The target is a DUF3817 domain-containing protein from Actinomycetes, possibly a single domain of it: MNDPTLVARIFRVVAIAEAMSWTGLLVGMFVKWVLGTSEIGVQVFGPIHGALFVGYVLVTLWTARLFRWDLWTTAVGLLASIPPLTTIWFERHVARTGRLDADRVRQLAG

The starting antibody Fv, with its heavy chain (HC) and light chain (LC) each numbered sequentially: VH: EVKLLESGPGLVQPSQTLSLTCTVSGFSLAFSGLSWVRQPPGKGLEWIAAINYDGDKDYNSALKSRLSINRDTSKSQVFLKMNSLQTEDTAIYFCTRGFDDNGMAYWGPGTMVTVSS VL: DIQMTQSPPSLSASLGDKVTITCQASQDILDRLAWYQQKPGKAPRQLIRYADELDLGTPSRFSGSGSGRDFSFSISNVASEDIASYYCLQTFLLYTFGAGTKLEIK

Predicted structure:
């Protein structure tokens, strides 16, 4: 599973999904602890966010190895999972700076 | 303080194998890539090989059949071997820290290798 | 493989002049280009990365520009310590140096 176009798409989707799960968790925490009306948001989005966090870390490491990111870029990508919504910024950053260029990866392989 | 130091035989005969060692300090090969660059006397720079922090190796396509790069991270050393030497391989050989698109900011002083009968 | 065409091969300038060196890549390399200075008998020194980002310690009179295939390097207010050979390096697909430009002061 080393098609660089597919891996880049997976990374972008997972980065967006991780950020959206953060939004769901934040809304759930607001409902639970500020409004006091329901815990369902935290109970649902807590596990979803945890799974997407792990998935994002693994996909980021896979993408970094395939696209030969330097360690700084890789570290920033992993750290982007911690603040809310930062994985979207990172996804746009690496796309804008040419770090998701599938044709480059194909030329390096062949 | 980042330092790189090349060591090699100085004089070798044609058809023999060149063995060069780069010894580094001030950084870890576990986190940095390293390249070899050569410069024939009075001529330009030519990148010849690199090894990254994860062990990935890359070679100049024109020289690839004759090159082998390896490392020993625990000794902070990178090794370059070049087979089937010819007089055209006479050059100063530099080791330098770099493997990625940041380029090569740290260089050793270079070691002269002369290929002559 | 990416080929780099560097011009001119040599250049003569007076102190205080502005000089410009160019490199052309055989394909689009985005901004993945670095510039090096090499004084006689010394190892090269990186001056610029990512086409226009000065490395730490590079004087501000040095500059770079360009993207894609066409790149320029300029020295404003040339000084005697700028006598050197200058090389571009593409960093997009492995590494390829340009042929170099020798700068002399007349």
């Amino acid at each position: 599973m080393n098609d660089p176009t597919l891996v880049a798409r997976i990374f972008r989707v997972v980065a967006i999904a991780e950020a959206m799960s953060w939004t769901g968790l934040l809304v759930g925490m607001f409902v639970k602890w500020v409004l006091g009306t329901s815990e369902i948001g935290v109970q649902v989005f807590g596990p979803i966010h945890g799974a997407l966090f792990v998935g994002y870390v693994l996909v980021t490491l896979w993408t970094a190895r395939l696209f030969r990111w330097d360690l700084w870029t890789t570290a920033v990508g992993l750290l982007a999972s911690i603040p809310p919504l930062t994985t979207i910024w990172f996804e746009r950053h690496v796309a804008r700076t040419g770090r998701l260029d599938a044709d480059r990866v194909r030329q390096l392989a062949g | 303080e980042v330092k790189l130091l090349e060591s090699g035989p100085g004089l070798v005969q044609p058809s023999q194998t060149l063995s060069l060692t780069c010894t580094v300090s001030g950084f870890s090969l576990a986190f940095s890539g390293l390249s070899w660059v050569r410069q024939p006397p009075g001529k330009g720079l030519e990148w010849i090989a690199a090894i990254n922090y994860d062990g990935d190796k890359d070679y100049n396509s024109a020289l690839k059949s004759r090159l082998s790069i390896n490392r020993d991270t625990s000794k902070s050393q990178v090794f370059l071997k070049m087979n089937s030497l010819q007089t055209e391989d006479t050059a100063i050989y530099f080791c330098t820290r770099g493997f990625d698109d940041n380029g090569m900011a740290y260089w050793g002083p270079g070691t002269m290798v002369t290929v002559s009968s | 493989d990416i080929q780099m065409t560097q011009s001119p091969p040599s250049l003569s300038a007076s102190l205080g002049d502005k000089v410009t060196i160019t490199c052309q890549a055989s394909q689009d390399i985005l901004d993945r280009l670095a510039w090096y200075q090499q004084k006689p008998g010394k190892a090269p020194r990186q001056l610029i990365r990512y086409a226009d980002e000065l490395d730490l310690g590079t004087p501000s009179r040095f500059s770079g520009s360009g993207s894609g295939r066409d790149f320029s390097f300029s020295i404003s207010n040339v000084a005697s310590e700028d006598i050197a050979s200058y090389y571009c390096l593409q960093t997009f697909l492995l590494y390829t140096f340009g042929a170099g430009t020798k700068l002399e002061i007349k």

All structures and binding effects described here, however believable, were computed and not measured.

Design 1 combined HC Y53F with LC R32I and L94F. HC Tyr53 had packed on the target's Leu71 and LC Leu94 on its Leu108, while LC Arg32 had hydrogen-bonded to the backbone of target Thr97, close to the like-charged Arg99. Computed binding went down sharply, and the starting antibody remained the template. No reliable pose emerged. Isoleucine cannot make a side-chain hydrogen bond, but with three mutations together, none could be singled out.

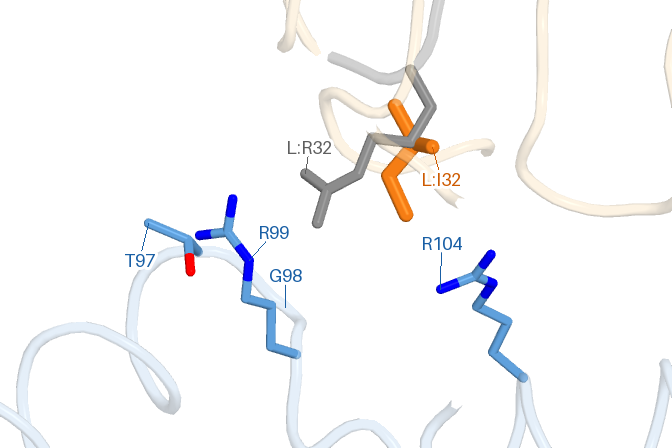
LC R32I near target Thr97, Gly98, Arg99 and Arg104, with the old side chain gray, the new one orange and target residues blue. Only one of the repeated predictions is pictured each time, with dashes for its possible hydrogen bonds; only those that persist from model to model count as bonds in the text.

Design 2 made one mutation, HC D101Q, in CDR-H3, where the aspartate had sat near the target's negatively charged Asp70. It was predicted to bind more tightly and became the template. The glutamine packed on target Arg104, which LC Leu93 no longer touched. Trading a carboxylate for a neutral amide probably relieved the repulsion while keeping a polar group suited to this charged surface.

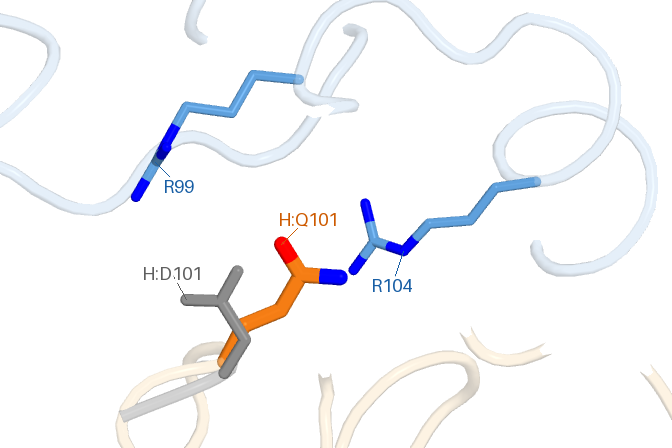
HC D101Q with target Arg99 and Arg104.

Design 3 introduced LC Y50M, L93K and L94F. LC Tyr50 had hydrogen-bonded to target Arg99, LC Leu93 had rested on target Gln107 and Leu108, and LC Leu94 also lay against Leu108. The design scored far below the template, and its position on the target was uncertain. Loss of the hydroxyl, a positive charge near the target's arginines, or extra bulk against Leu108 could each have contributed.

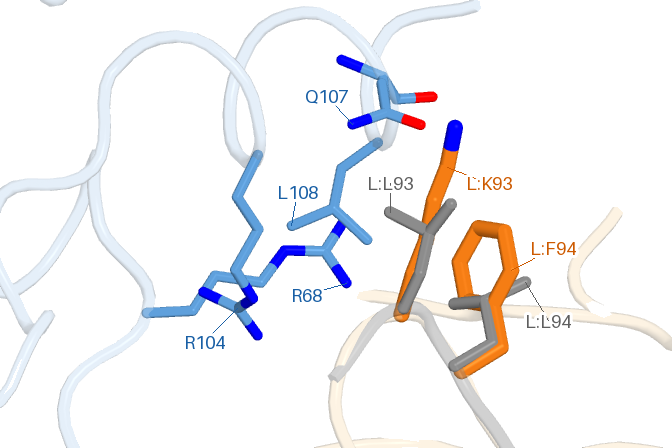
LC L93K and L94F overlaid on the template's pose, with target Arg68, Arg104, Gln107 and Leu108.

Design 4 tested LC R32Y alone, replacing the CDR-L1 arginine that bonded to the target's Thr97 backbone. The mutation was predicted to impair binding severely, and no dependable complex was modelled. Although it removed a positive charge beside target Arg99, a rigid ring perhaps could not present a donor where the flexible arginine had.

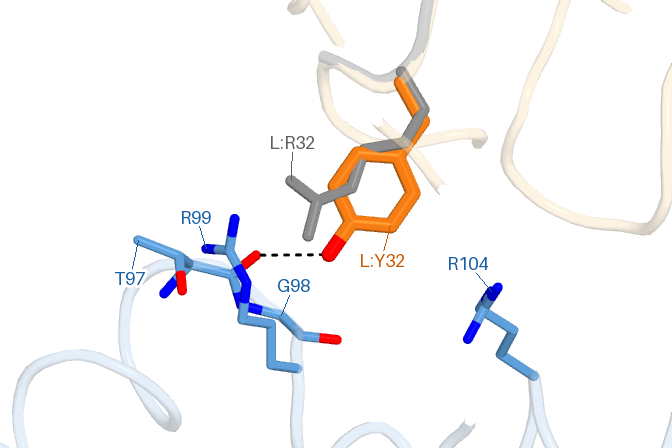
LC R32Y with target Thr97, Gly98, Arg99 and Arg104.

Design 5 paired HC Y53E with LC R32L. In this template, HC Tyr53 hydrogen-bonded to the backbone of target Trp69 as well as packing on Leu71, and LC Arg32 still held target Thr97. The pair came out far behind in the prediction, without a trustworthy pose. Both mutations removed a hydrogen-bond donor, so the antibody may have lost its hold on two separate stretches of target backbone.

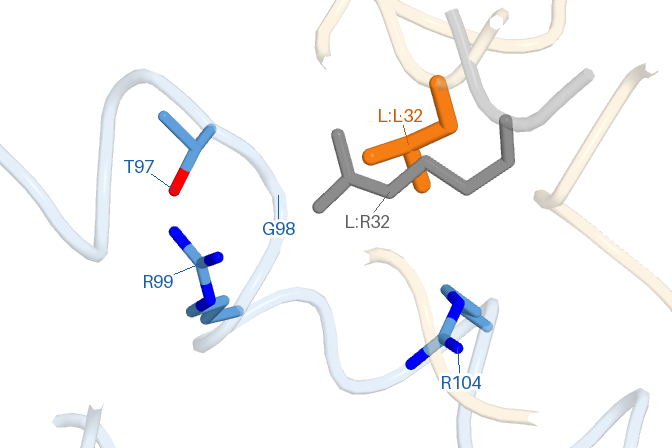
LC R32L with target Thr97, Gly98, Arg99 and Arg104.

In design 6, HC F31R replaced a ring that packed on target Leu71, and HC D58M replaced an aspartate that formed a salt bridge with target Arg68. Computed binding went down steeply, and the antibody could not be placed with confidence. A charge was now offered to a hydrophobic partner and a hydrophobic group to a charged one. Either mismatch might have been enough.

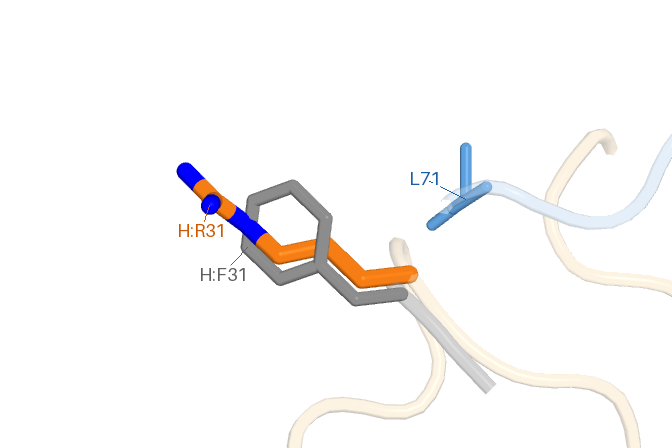
HC F31R overlaid on the template's pose, with target Leu71.

Design 7 carried HC F31D and F99W with LC R32L. HC Phe31 had covered target Leu71, HC Phe99 had only grazed target Arg68, and LC Arg32 had bonded to target Thr97. It was predicted to bind much more weakly, and the modelled arrangement was unreliable. Aspartate is a poor partner for leucine, and LC Leu32 could not supply the hydrogen bond, so little could be learned about the tryptophan.

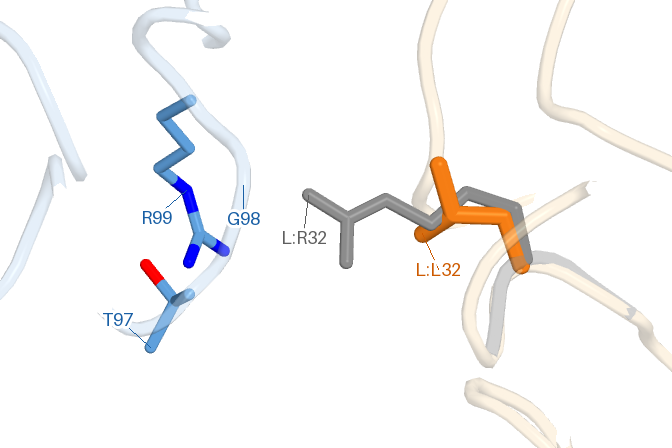
LC R32L overlaid on the template's pose, with target Thr97, Gly98 and Arg99.

Design 8 made only LC R32N, exchanging the arginine at the target's Thr97 backbone for a short, neutral amide. It scored far below the template and gave no convincing pose. Asparagine can donate a hydrogen bond, but with this template's other side chains around it, that ability was apparently insufficient.

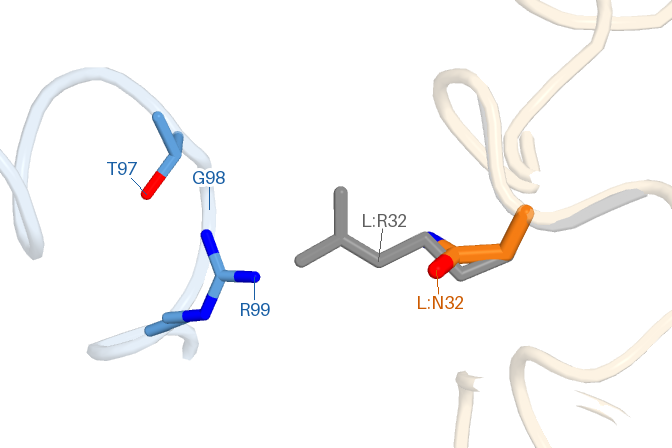
LC R32N overlaid on the template's pose, with target Thr97, Gly98 and Arg99.

Design 9 joined HC D58T and D100Y. The first aspartate had paired with target Arg68, and the second had pressed against target Asp70 despite their like charges. Together the mutations were predicted to impair binding greatly, leaving the pose unresolved. Any relief of repulsion may have been outweighed by the lost salt bridge or by the bulk of the tyrosine.

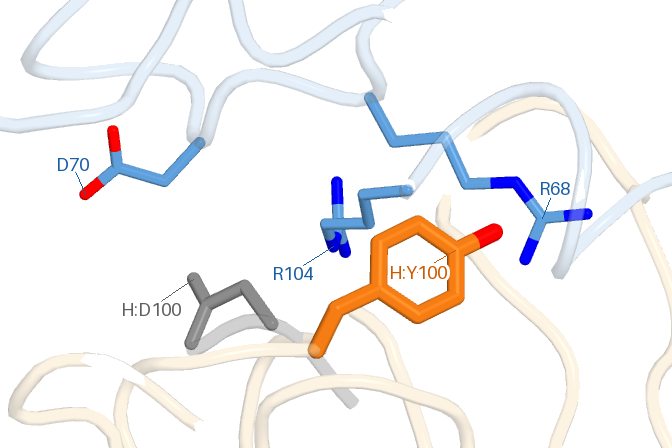
HC D100Y overlaid on the template's pose, with target Arg68, Asp70 and Arg104.

Design 10, HC F31Y, added just a hydroxyl to the CDR-H1 ring lying on target Leu71. Computed binding went down a long way, and no well-defined complex formed. The known contact did not explain so large an effect, though a site intolerant of polar groups would also fit the results with arginine and aspartate.

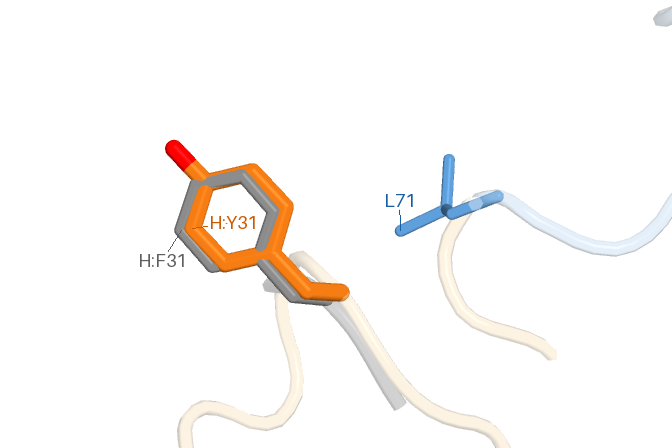
HC F31Y overlaid on the template's pose, with target Leu71.

Design 11 combined HC D100Y with LC Q27N and Y50D. HC Asp100 had lain against target Asp70, LC Gln27 had brushed target Gln107, and LC Tyr50 had bonded to target Arg99. The design came out far behind in the prediction. In a shifted pose, HC Tyr100 hydrogen-bonded to target Arg68 and packed on it and Leu108, while HC Tyr53 gained packing on target Asp70 and LC Leu93 on target Arg104. However, neither new LC residue kept a stable contact, and LC Arg32 lost its bond to target Thr97. The new contacts seemingly did not repay the loss of the light chain's hydrogen bonds.

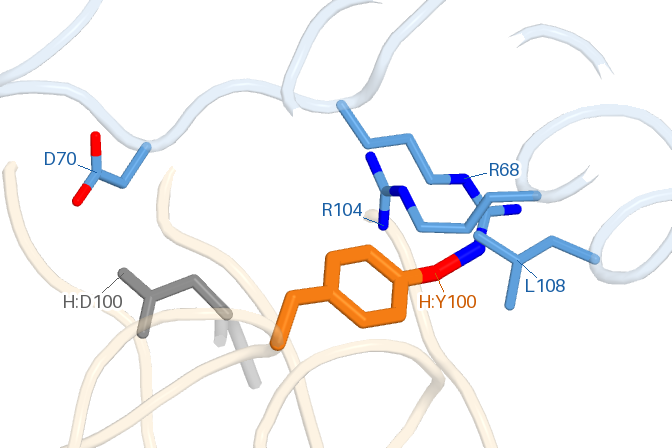
HC D100Y with target Arg68, Asp70, Arg104 and Leu108.

Design 12 isolated HC Y53E, replacing the CDR-H2 tyrosine that touched the target's Trp69 backbone and Leu71. It was predicted to bind far more weakly, with no credible placement on the target. Glutamate offered no aromatic face for the leucine and probably brought an unwelcome charge toward target Asp70.

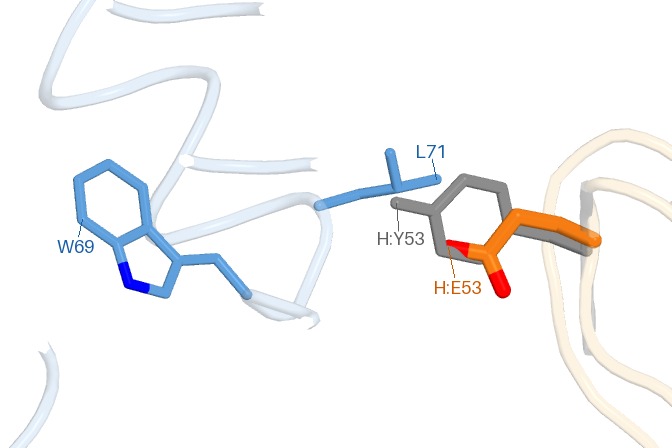
HC Y53E overlaid on the template's pose, with target Trp69 and Leu71.

Design 13 brought together HC Y53W with LC L30Y and R32N. HC Tyr53 had contacted target Trp69 and Leu71, LC Leu30 had only skimmed target Gly98 and Asp101, and LC Arg32 had bonded to target Thr97. Computed binding went up, and all three mutations passed into the new template. HC Trp53 kept the packing on Leu71, though not the bond to Trp69. LC Tyr30 lay across target Thr97, Gly98 and Asp101 and hydrogen-bonded to that aspartate. LC Asn32 held the Thr97 backbone without placing a charge beside target Arg99. Elsewhere, LC Phe92 gained packing on target Gly98 and Asp101, while HC Asp54 lost its salt bridge to target Arg65.

Since R32N alone had scored so far below the same template, its effect depended on the accompanying mutations. The neighboring tyrosine may have steadied the interface enough for a short amide to serve, but its contribution was not separated from the tryptophan's.

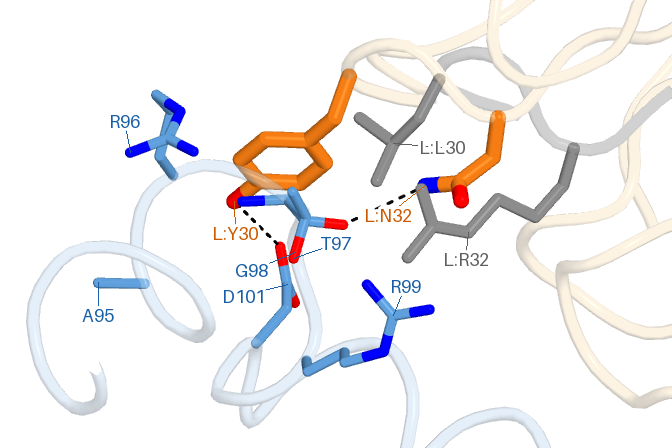
LC L30Y and R32N with target residues Ala95 through Arg99 and Asp101.

Design 14 tried HC Q101K, at a glutamine that now hydrogen-bonded to target Arg99. It scored about level with the template, which was retained. The lysine packed on Arg99 but brought its charge near target Arg104, and these effects may have offset each other. Taken with design 2, this suggested that escaping the aspartate's charge mattered more than a particular hydrogen bond.

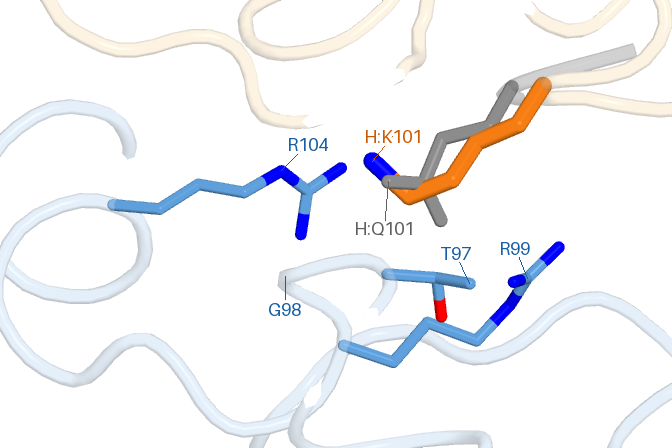
HC Q101K with target Thr97, Gly98, Arg99 and Arg104.

Design 15 used LC N32V to replace the amide bonded to the target's Thr97 backbone with a nonpolar group of similar size. It came out behind in the prediction. Valine made only glancing contact with Thr97, and although HC Asp54 recovered its salt bridge to target Arg65, this apparently did not make up for the missing hydrogen bond.

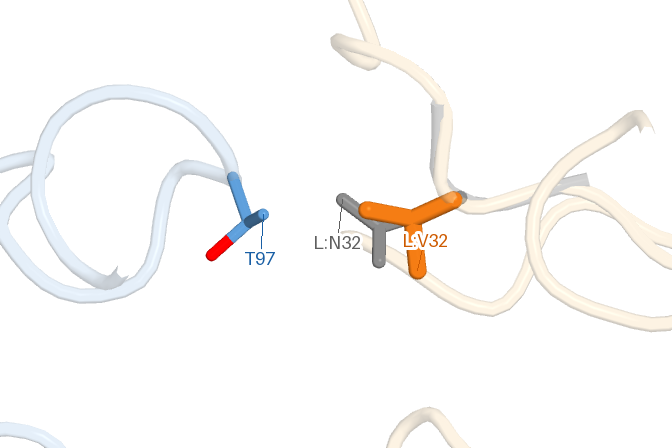
LC N32V with target Thr97.

Design 16 coupled LC N32V with Y30M, changing both the asparagine bonded to target Thr97 and the tyrosine spanning target Thr97, Gly98 and Asp101. It scored far below the template, and no reliable pose remained. The drop was larger than for N32V alone, suggesting that the tyrosine's ring and hydroxyl supplied a hold that flexible, nonpolar methionine could not.

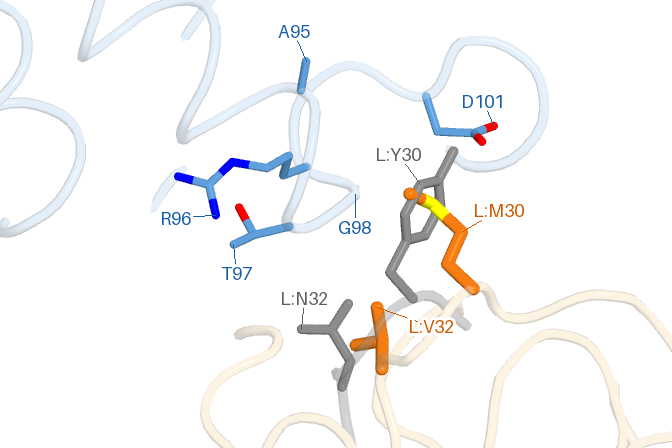
LC Y30M and N32V with target Ala95, Arg96, Thr97, Gly98 and Asp101.

Design 17 made HC S32F and D54Q. HC Ser32 had no lasting contact with the target, and HC Asp54 scarcely reached target Arg65. The pair was predicted to improve binding and was carried forward as the template. HC Gln54 both hydrogen-bonded to Arg65 and packed against it. HC Trp53 gained a bond to the target's Trp69 backbone and packing on Asp70, and HC Asp56 gained packing on target Arg68. Glutamine's extra length may have helped it reach Arg65. HC Phe32 made no steady target contact but could have influenced loop shape, so the credit could not be divided.

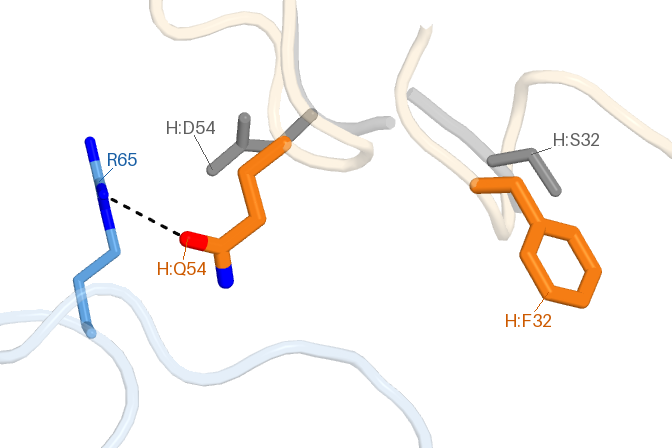
HC D54Q and S32F with target Arg65.

Design 18 tested LC Y30R, replacing the ring that lay on target Thr97 and Gly98 and bonded to Asp101. Computed binding went down. The arginine formed a salt bridge with that aspartate and still touched Gly98, but it no longer packed on Thr97, and LC Phe92 lost contact with Gly98. HC Gln101 exchanged its bond to target Arg99 for one to the Thr97 backbone, and HC Asn102 bonded to target Asp70. Broad aromatic packing seemed to be worth more here than a complementary charge.

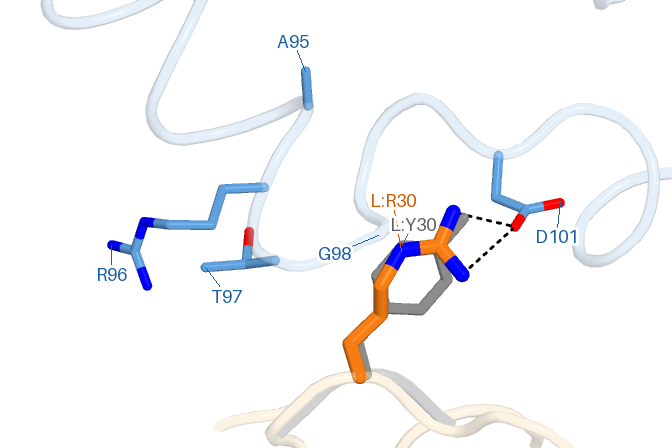
LC Y30R with target Ala95, Arg96, Thr97, Gly98 and Asp101.

The best overall was design 17, carrying HC S32F, Y53W, D54Q and D101Q with LC L30Y and R32N. It was predicted to bind much more tightly than the starting antibody, with moderate confidence in the modelled interface.

Its sequence was: VH: EVKLLESGPGLVQPSQTLSLTCTVSGFSLAFFGLSWVRQPPGKGLEWIAAINWQGDKDYNSALKSRLSINRDTSKSQVFLKMNSLQTEDTAIYFCTRGFDQNGMAYWGPGTMVTVSS VL: DIQMTQSPPSLSASLGDKVTITCQASQDIYDNLAWYQQKPGKAPRQLIRYADELDLGTPSRFSGSGSGRDFSFSISNVASEDIASYYCLQTFLLYTFGAGTKLEIK

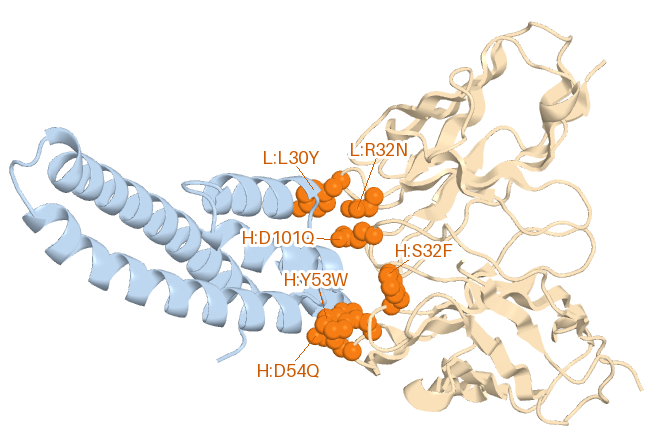
The whole final complex, with the target pale blue, the antibody pale orange and side chains that differ from the start as orange spheres.

On the heavy-chain side, the predictions favored aromatic cover for the target's Leu71, with phenylalanine at HC 31 and a large ring at HC 53, ideally one that also bonded to the target's Trp69 backbone. The target's Arg65 and Arg68 were suited by polar or acidic partners: HC Gln54, Asp56 and Asp58. At HC 101, glutamine or lysine was preferred to an aspartate near target Asp70. HC Asp100 persisted despite a similar clash of charge, its only replacement having been tested alongside other mutations.

On the light-chain side, the predictions favored a tyrosine at LC 30 lying across target Thr97, Gly98 and Asp101, and a hydrogen-bond donor at LC 32 for the Thr97 backbone. Asparagine filled that role only in designs that also had the mutations at LC 30 and HC 53. LC Tyr50 bonded to target Arg99, and hydrophobic LC Phe92, Leu93 and Leu94 covered target Arg104, Gln107 and Leu108, although none of these four was varied alone.

The changes to avoid, by these predictions, were polar or charged groups at HC 31, an acid at HC 53, nonpolar or aromatic side chains at LC 32, and giving up the ring at LC 30, even for a salt bridge. Designs that replaced HC Asp58, LC Tyr50 or LC Leu94 also scored far below their templates, though always with other mutations present.